Our target is the proteolytic subunit of a bacterial ATP-dependent Clp protease, an enzyme that breaks down proteins. The site we are looking at spans strands, helices and loops, with hydrophobic patches set among charged side chains.

Here is the target's sequence: MKKRLILFTVCLLLFFGCDKTKMPYGVGVKNGVGSFVFKGTIASTYIPDALKYFSKNNIRQVVIEVHSPGGSLFEVWRIISLLESYDNEIKYQTRALGLAGSGGFMVFLAGDERLVSRHASFMWHNTKGYGIDEEANKMFDDRSNAYIASRTDMTIDQVREKIKNGEKDWYFGAKEAIALGIAHGYIE

The binder is a nanobody of 120 residues, which starts as: QVQLVESGGGLVQAGGSLRLSCAASGSTSSIYRMGWYRQAPGKQRELVAAISSDGNTYYGDFVKGRFTISRGNAKNTVYLQMNSLSVEDTAVYYCAARRRAGFGLLYEYWGQGTQVTVSS

The predicted pose of the binder on its target:
């Protein structure tokens, strides 16, 4: 029978006997609110375990800080799909404090409520480094741009205009993010 | 709940002006953004102008300085002053309000719309 140690922050007084291996790496709980942070390139190895943990422990509010320049488009879609699989029981608040770029921007948009630091930056662009099959790249870019439009006050054509149909990276700040319905307000 | 009542639409000659009004009632203290959207037949609804509770204003690119959004003293009414109208501005104009009611609880309310028709 497996011996169990609890690694929760609430185990401070019982740290010597706590089994923290059940709480996924990089996640926290404070006042009934779950949390995790995306730093650097998006990686999803702990997210299924984090969401299962929150569900099992009746954590219905989860804060996700996005601090990322992006990563693999398919891994980003997998993250979004995993978040959506818990939509009926978990509300997500995403926060951008530094940079939410490319795939990080897509994960930021997955939040039901989206908050921004006054100092935050965002970036969007079409797929890069994926250049052998232009039809496949167009399909992936069409899907990503449609997702951006569906989560904001922009039409897909307005999204394409911001990136000059793939010819430039679009960088913008917190004020423009709020104006375009990308973010709902400032972090207080 | 929030109820929105628009007024001020109608028929106007090209080059003319109209002033749209939108009055909000109900749970208005948690409204964080009000604005105007428009939709012409066969086209997607698009942002015209918005004003946030902190007073910042935002305009669609097609506005090009011709329209001004403002808020009344009671902050439950927003106005859209539309100048230098052209036939491309013909659309149904909708007032919208966004309310934040708690963690992840965002609500959006729409008026019935008011027709603006610009004749040449």
């Amino acid at each position: 029978m497996k011996k169990r140690l609890i690694l929760f922050t609430v185990c401070l007084l019982l740290f010597f006997g706590c089994d923290k291996t059940k709480m996924p790496y990089g996640v926290g709980v404070k006042n009934g609110v779950g949390s995790f942070v995306f730093k650097g390139t998006i990686a999803s190895t702990y997210i299924p375990d984090a969401l299962k943990y929150f569900s099992k422990n009746n954590i219905r509010q989860v804060v996700i800080e996005v601090h990322s320049p992006g990563g693999s488009l398919f891994e980003v879609w997998r993250i979004i799909s995993l978040l959506e699989s818990y939509d009926n029981e978990i509300k997500y608040q995403t926060r951008a404090l530094g940079l939410a770029g490319s795939g990080g921007f897509m994960v930021f948009l997955a939040g039901d409520e989206r908050l921004v630091s006054r100092h935050a930056s965002f970036m969007w662009h079409n797929t890069k480094g994926y250049g052998i099959d232009e039809e496949a790249n167009k399909m992936f870019d069409d899907r990503s741009n449609a997702y951006i439009a569906s989560r904001t006050d922009m039409t897909i054509d307005q999204v394409r205009e911001k990136i000059k149909n793939g010819e430039k990276d679009w960088y913008f700040g917190a004020k423009e993010a709020i104006a375009l319905g990308i973010a709902h307000g400032y972090i207080e | 709940q929030v109820q929105l009542v628009e007024s001020g639409g109608g028929l106007v000659q090209a080059g003319g002006s109209l002033r749209l009004s939108c009055a909000a009632s109900g749970s208005t203290s948690s409204i964080y953004r009000m604005g105007w959207y428009r939709q012409a037949p066969g086209k997607q609804r698009e942002l015209v102008a918005a004003i946030s509770s902190d007073g910042n204003t935002y305009y669609g690119d097609f506005v090009k300085g011709r329209f001004t959004i403002s808020r009344g003293n009671a902050k439950n009414t927003v106005y859209l002053q539309m100048n230098s109208l052209s036939v491309e501005d013909t659309a149904v104009y909708y007032c919208a309000a966004r309310r934040r009611a708690g963690f992840g609880l965002l609500y959006e309310y729409w008026g019935q719309g008011t027709q603006v028709t610009v004749s040449s």

Numbering runs sequentially along each chain and follows no antibody scheme. Every structure here is computed, as is every verdict on whether binding rises, falls or holds, and nothing is measured. Each mutant is built on the best design so far, the incumbent, and compared with it.

At the start, the nanobody's third binding loop, CDR3, lies against the target's strands, around Gln61, Lys91 and Glu113. CDR1 and CDR2 meet the target helix carrying Ala179, and both CDR1 and CDR3 reach the target's Asp153.

We begin with Leu106 to Thr. This CDR3 leucine rests against the target's Glu113 and His184. Predicted binding is sharply reduced, and the model finds no reliable way to seat the nanobody. Threonine is shorter and more polar, so the position probably needs a larger hydrophobic side chain.

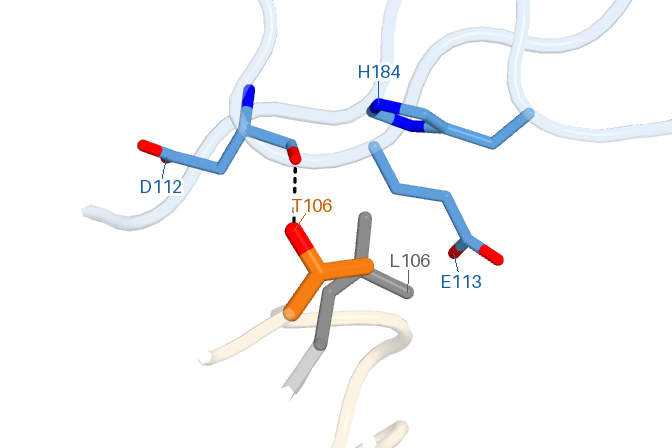
Leu106 to Thr, with the old side chain gray, the new one orange, and the target's Asp112, Glu113 and His184 blue. These views use one predicted model apiece and draw its polar contacts as dashes; the discussion ignores those that don't recur across predictions.

The next mutant combines Arg98 to Ser, Gly104 to Lys and Leu106 to Val. Arg98 forms a salt bridge with the target's Asp153, while Gly104 hydrogen-bonds through its backbone to the target's Glu113, which Leu106 also touches. This mutant comes out far behind in the prediction, with no dependable pose. Shortening residue 106 may contribute, but we cannot separate the mutations.

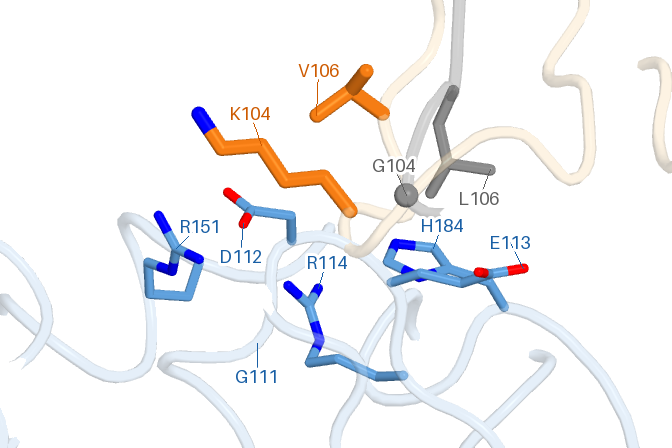
Leu106 to Val and Gly104 to Lys, laid onto the earlier pose, near the target's Asp112, Glu113 and His184.

Now take Arg100 to Trp. The arginine pairs its charge with the target's Glu113 and hydrogen-bonds to the target backbone at His184. By the model, the mutant is much less likely to bind. No convincing complex emerges, plausibly because a bulky neutral ring cannot replace a flexible positive partner for the glutamate.

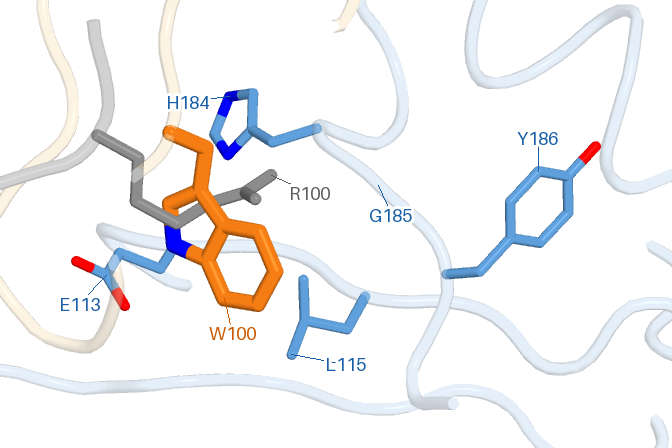
Arg100 to Trp beside the target's Glu113, Leu115 and His184.

What about Arg98 to Lys, Arg100 to Tyr and Leu106 to Phe? On the target, the arginines pair with Asp153 and Glu113 respectively, and the leucine lies against Glu113 and His184. Predicted affinity is far lower, and the placement is uncertain. Lysine keeps its charge, so suspicion falls more on the aromatic rings, though neither is isolated here.

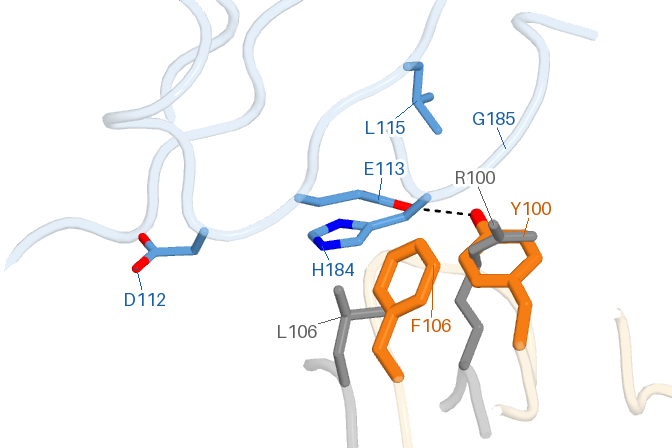
Arg100 to Tyr and Leu106 to Phe, with the target's Glu113, Leu115 and His184.

We turn to Asn56 to Ser, Arg98 to His and Phe103 to Trp. Asn56, in CDR2, grazes the target's Lys175, and Arg98 has its bridge to Asp153. Phe103 covers the target's Gln61, Val62, Val63, Lys91 and Gln93. Predicted binding is essentially unchanged, and the incumbent stays.

Ser56 settles against Lys175, and His98 only brushes Asp153. Trp103 adds the target's Val33 and a backbone hydrogen bond to its Glu113. Elsewhere, gains include a salt bridge from the nanobody's Asp54 to the target's Arg118, while Gly104 and Leu106 let go of Glu113. Gains and losses seem to cancel.

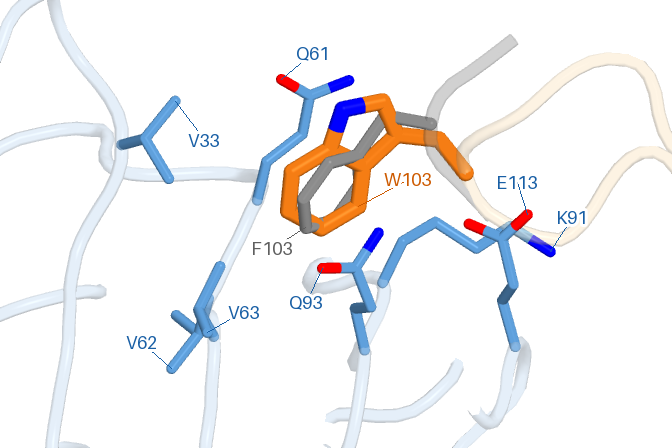
Phe103 to Trp among the target's Val33, Gln61, Val63, Lys91 and Gln93.

Next come Tyr58 to Ile, Arg100 to His and Phe103 to Gln. Tyr58, in CDR2, leans on the target's Ala179, Arg100 pairs with its Glu113, and Phe103 covers its strands. The prediction puts this mutant far behind, without a trustworthy pose. Giving up both a positive charge and an aromatic surface is a likely cause.

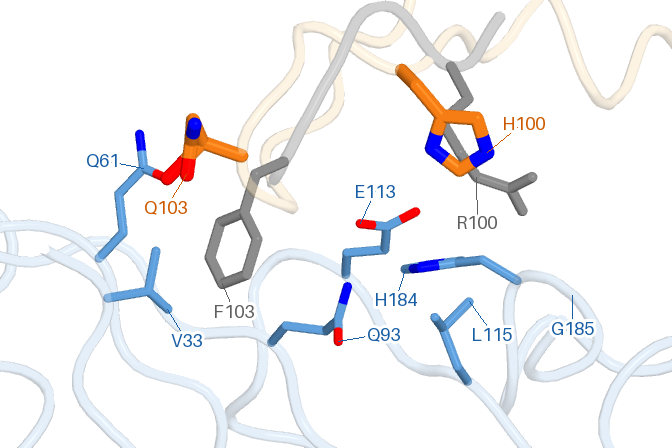
Phe103 to Gln and Arg100 to His, with the target's Val33, Gln61, Glu113 and His184.

Consider Tyr58 to Asn, Phe103 to Trp and Leu106 to Lys. The old residues touch, in order, the target's Ala179, its strands, and its Glu113 and His184. Predicted binding is greatly reduced, and the nanobody has no clear position. Since Trp103 is tolerated in an earlier mutant, the polar replacements at 58 and 106 look more responsible.

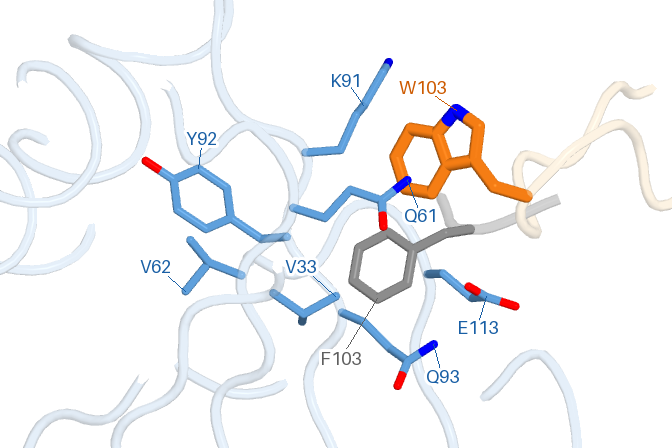
Phe103 to Trp, laid onto the earlier pose, by the target's Val33, Gln61 and Lys91.

Within CDR3, we now have Gly102 to Asn, Gly104 to Met and Leu106 to Tyr. All meet the target's Glu113: Gly102 faintly, Gly104 through its backbone, and Leu106 by packing. The model finds this mutant far less likely to bind and cannot place it with confidence. Added bulk or lost glycine flexibility could disturb the loop.

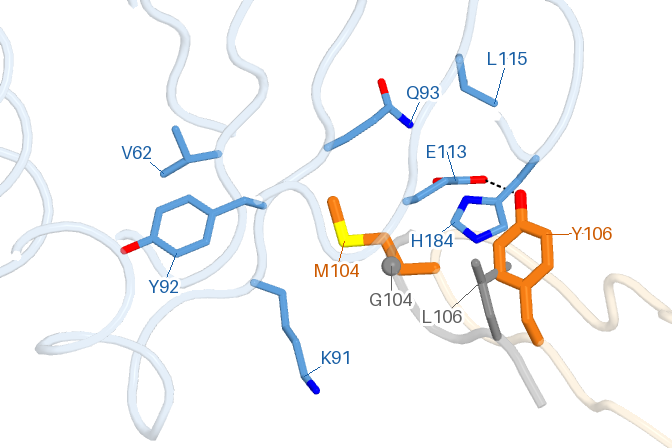
Gly104 to Met and Leu106 to Tyr, near the target's Lys91, Glu113 and His184.

Then comes Gly104 to Phe alone. The glycine offers just its backbone hydrogen bond to the target's Glu113. Predicted affinity is higher, and this mutant becomes the incumbent.

Phe104 keeps that bond and spreads over the target's Gln61, Lys91, Tyr92, Gln93 and Glu113. Long polar side chains have carbon-rich stems, and the ring probably covers surface that glycine leaves bare. The nanobody's Tyr32 also gains the target's Ile178, and framework Tyr37 hydrogen-bonds to the target's Asp153. In exchange, Phe103 leaves Lys91 and Arg100 loses its bond to the target backbone.

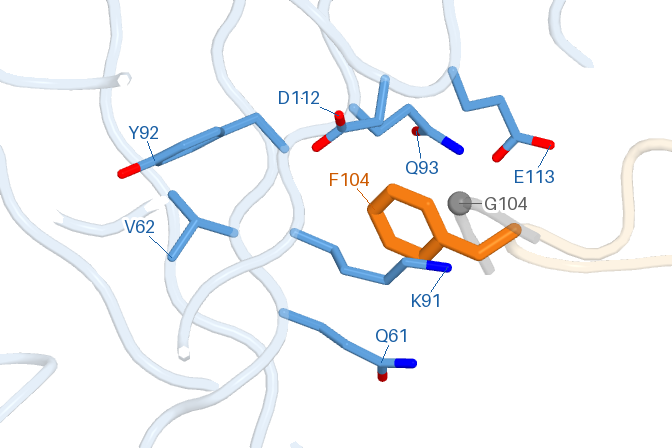
Gly104 to Phe amid the target's Gln61, Lys91, Tyr92, Gln93 and Glu113.

With Phe104 in place, we try Tyr32 to Leu, Arg33 to Leu and Tyr58 to Trp. In CDR1, Tyr32 touches the target's Ile178 and His184, while Arg33 bridges to its Asp153 and bonds to its backbone at Ile178 and Ala179. Tyr58 now meets the target's Lys162, Ala179 and Leu180. The mutant falls far behind in the prediction, with no credible pose. Leucine can make none of Arg33's polar bonds, which may be much of the cost.

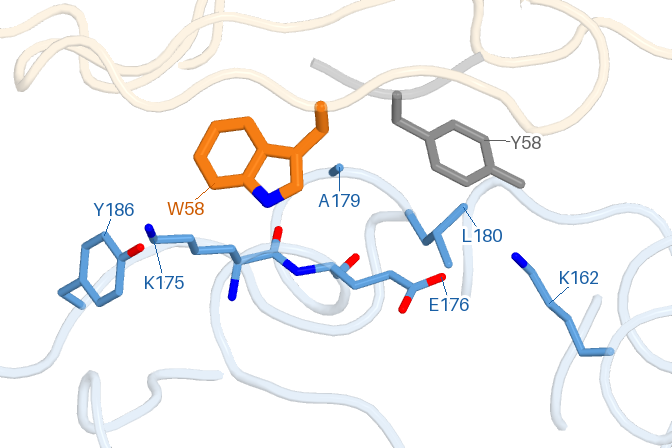
Tyr58 to Trp beside the target's Lys162, Ala179 and Leu180.

Another mutant carries Arg98 to Ala, Phe103 to Tyr and Phe104 to Val. Arg98 pairs with the target's Asp153, Phe103 sits on its Val33, Gln61 and Val63, and Phe104 covers the patch around its Tyr92. Predicted affinity is much lower, and no pose is convincing. Shrinking residue 104 plausibly sacrifices packing, although the other mutations may share the blame.

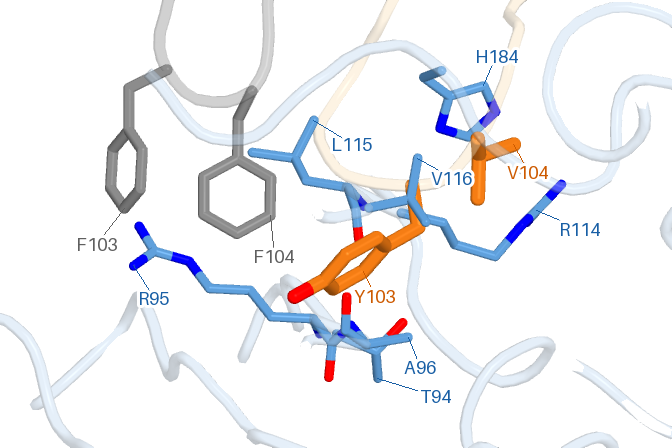
Phe104 to Val and Phe103 to Tyr, laid onto the earlier pose, with the target's Arg95, Leu115 and His184.

Now for Ala50 to Leu, Arg98 to His and Phe104 to Thr. Ala50, in CDR2, just reaches the target's Ala179, Arg98 holds its Asp153, and Phe104 lies across its strands. Predicted binding is reduced, so the incumbent stays.

The nanobody shifts. Leu50 meets Asp153, which His98 and Tyr37 no longer hold, and new hydrogen bonds form to the target's Gln158 and Lys175. Thr104 keeps the backbone bond but loses the target's Gln61, Tyr92 and Gln93. The new bonds apparently fail to repay those losses.

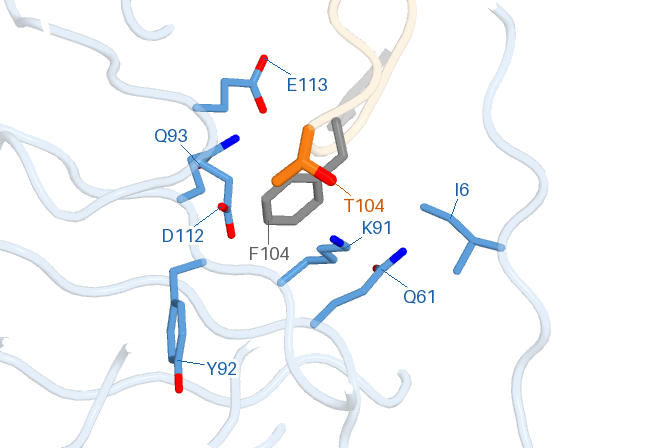
Phe104 to Thr, with the target's Gln61, Lys91, Tyr92, Asp112 and Glu113.

We move to Arg33 to Lys, Ser52 to Thr and Phe103 to Trp. Arg33 links the target's Asp153 to its backbone at Ile178 and Ala179. Ser52, in CDR2, has no lasting contact, and Phe103 touches the target's Val33, Gln61 and Val63. This mutant comes out ahead in the prediction, and all three mutations carry forward.

Lys33 preserves the arginine's contacts, Thr52 reaches Ala179, and Trp103 rests on the valines. The backbone of framework Leu47 bonds to the target's Gln158, and Phe104 adds the target's Asp112. Threonine's extra methyl may improve the fit against the helix, but credit belongs to the group.

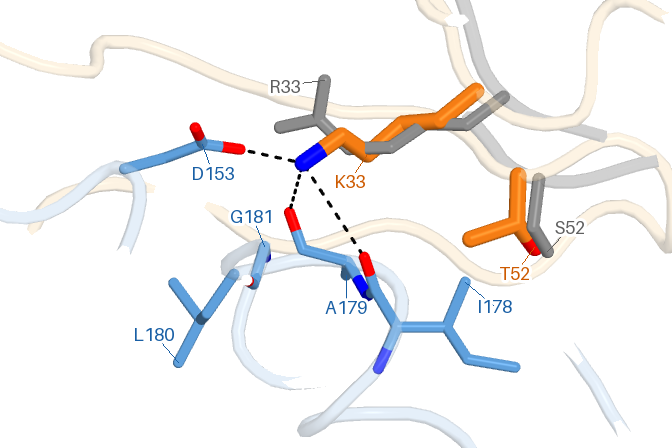
Arg33 to Lys and Ser52 to Thr, facing the target's Asp153, Ile178 and Ala179.

Next is Leu106 to Pro, where the leucine still lies against the target's Glu113 and His184. By the model, binding is far less likely, and the pose is unresolved. Proline restricts the backbone and has little reach, so it may both distort CDR3 and remove packing.

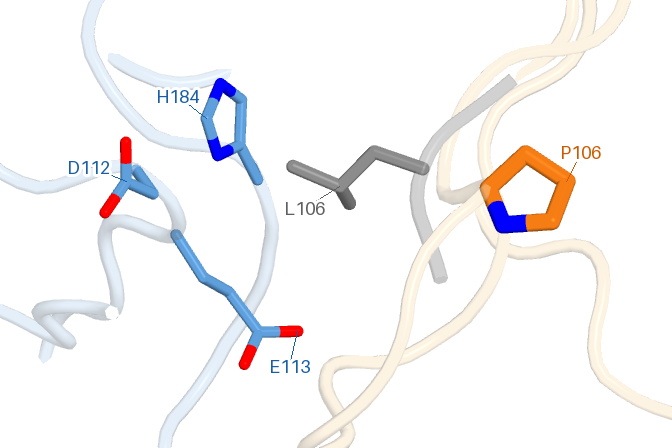
Leu106 to Pro near the target's Asp112, Glu113 and His184.

Take Tyr58 to Val, Arg98 to His and Leu106 to Ile. Here Tyr58 rests on the target's Glu176 and Ala179, Arg98 bridges to its Asp153, and Leu106 touches its Glu113 and His184. Predicted binding is improved, and this mutant takes over as incumbent.

Val58 fits against the target's Ala179 and Leu180, a hydrophobic patch that should suit it, and Ile106 keeps the leucine's contacts. His98 scarcely reaches Asp153, and the nanobody's Glu108 now sits near that like charge. Better packing may outweigh these costs, and the salt bridge from position 98 appears dispensable.

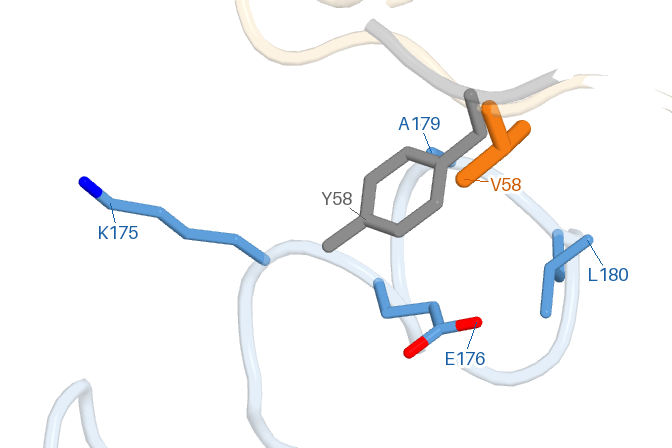
Tyr58 to Val alongside the target's Lys175, Glu176, Ala179 and Leu180.

On this background we test Ala50 to Leu alone. The alanine makes only glancing contact with the target's Ala179. Predicted affinity is far lower. Leucine touches Ala179 no better, and the nanobody's Thr52 loses its contact with the target's Ile178. Crowding is possible, but the contacts do not explain so large a drop.

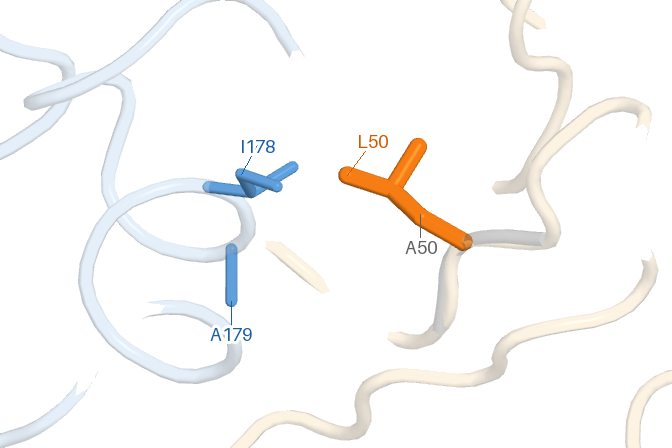
Ala50 to Leu, with the old binder laid onto the new pose, by the target's Ile178 and Ala179.

Now consider Arg100 to Tyr alone. The arginine forms its salt bridge with the target's Glu113 and lies along its Leu115 and His184. The mutant lands far behind in the prediction. Tyr100 hydrogen-bonds to Glu113 and keeps Leu115 but loses His184, while Thr52 and Trp103 slip off the target's Ile178 and Val63 respectively. A neutral hydrogen bond seems a poor substitute for the charge pair.

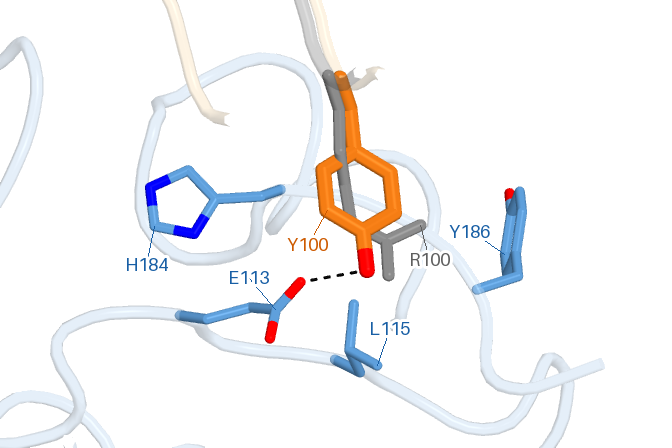
Arg100 to Tyr, with the target's Glu113, Leu115, His184 and Tyr186.

The best design overall therefore carries Lys33, Thr52, Val58, His98, Trp103, Phe104 and Ile106. Its interface is confidently modelled, and its predicted binding is greatly improved over the start.

Its sequence is: QVQLVESGGGLVQAGGSLRLSCAASGSTSSIYKMGWYRQAPGKQRELVAAITSDGNTVYGDFVKGRFTISRGNAKNTVYLQMNSLSVEDTAVYYCAAHRRAGWFLIYEYWGQGTQVTVSS

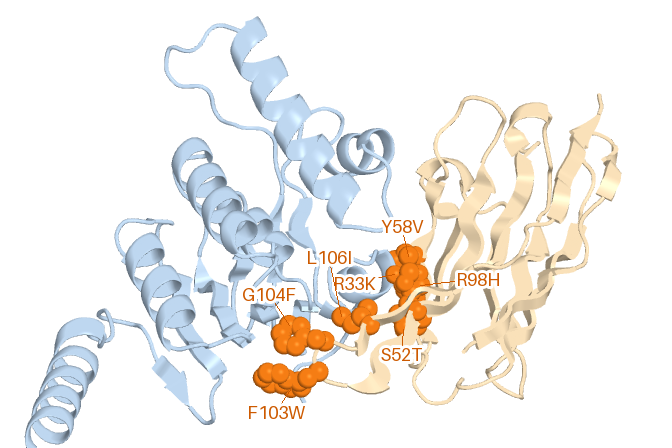
The whole final complex, with the target pale blue, the binder pale orange, and side chains that differ from the start as orange spheres.

So what does this target want? In CDR3, the predictions favor arginine at 100 to pair with the target's Glu113, and phenylalanine at 104 to cover the strands while its backbone bonds to the same glutamate. That ring is the only gain traced to a single mutation. They also favor phenylalanine or tryptophan at 103, over the target's Val33 and Val63, and leucine or isoleucine at 106, against its Glu113 and His184.

On the helical side, the favored designs keep a positive residue at 33 for the target's Asp153, supported by Tyr37, with Tyr32 against the target's Ile178. Compact threonine at 52 and valine at 58 fit around the target's Ala179, though their evidence comes only from combinations. Position 98 can give up arginine for histidine.

The predictions argue against a neutral aromatic at 100, threonine or proline at 106, and leucine in place of the small alanine at 50. Less directly, they discourage shrinking the ring at 104 or removing the charge at 33.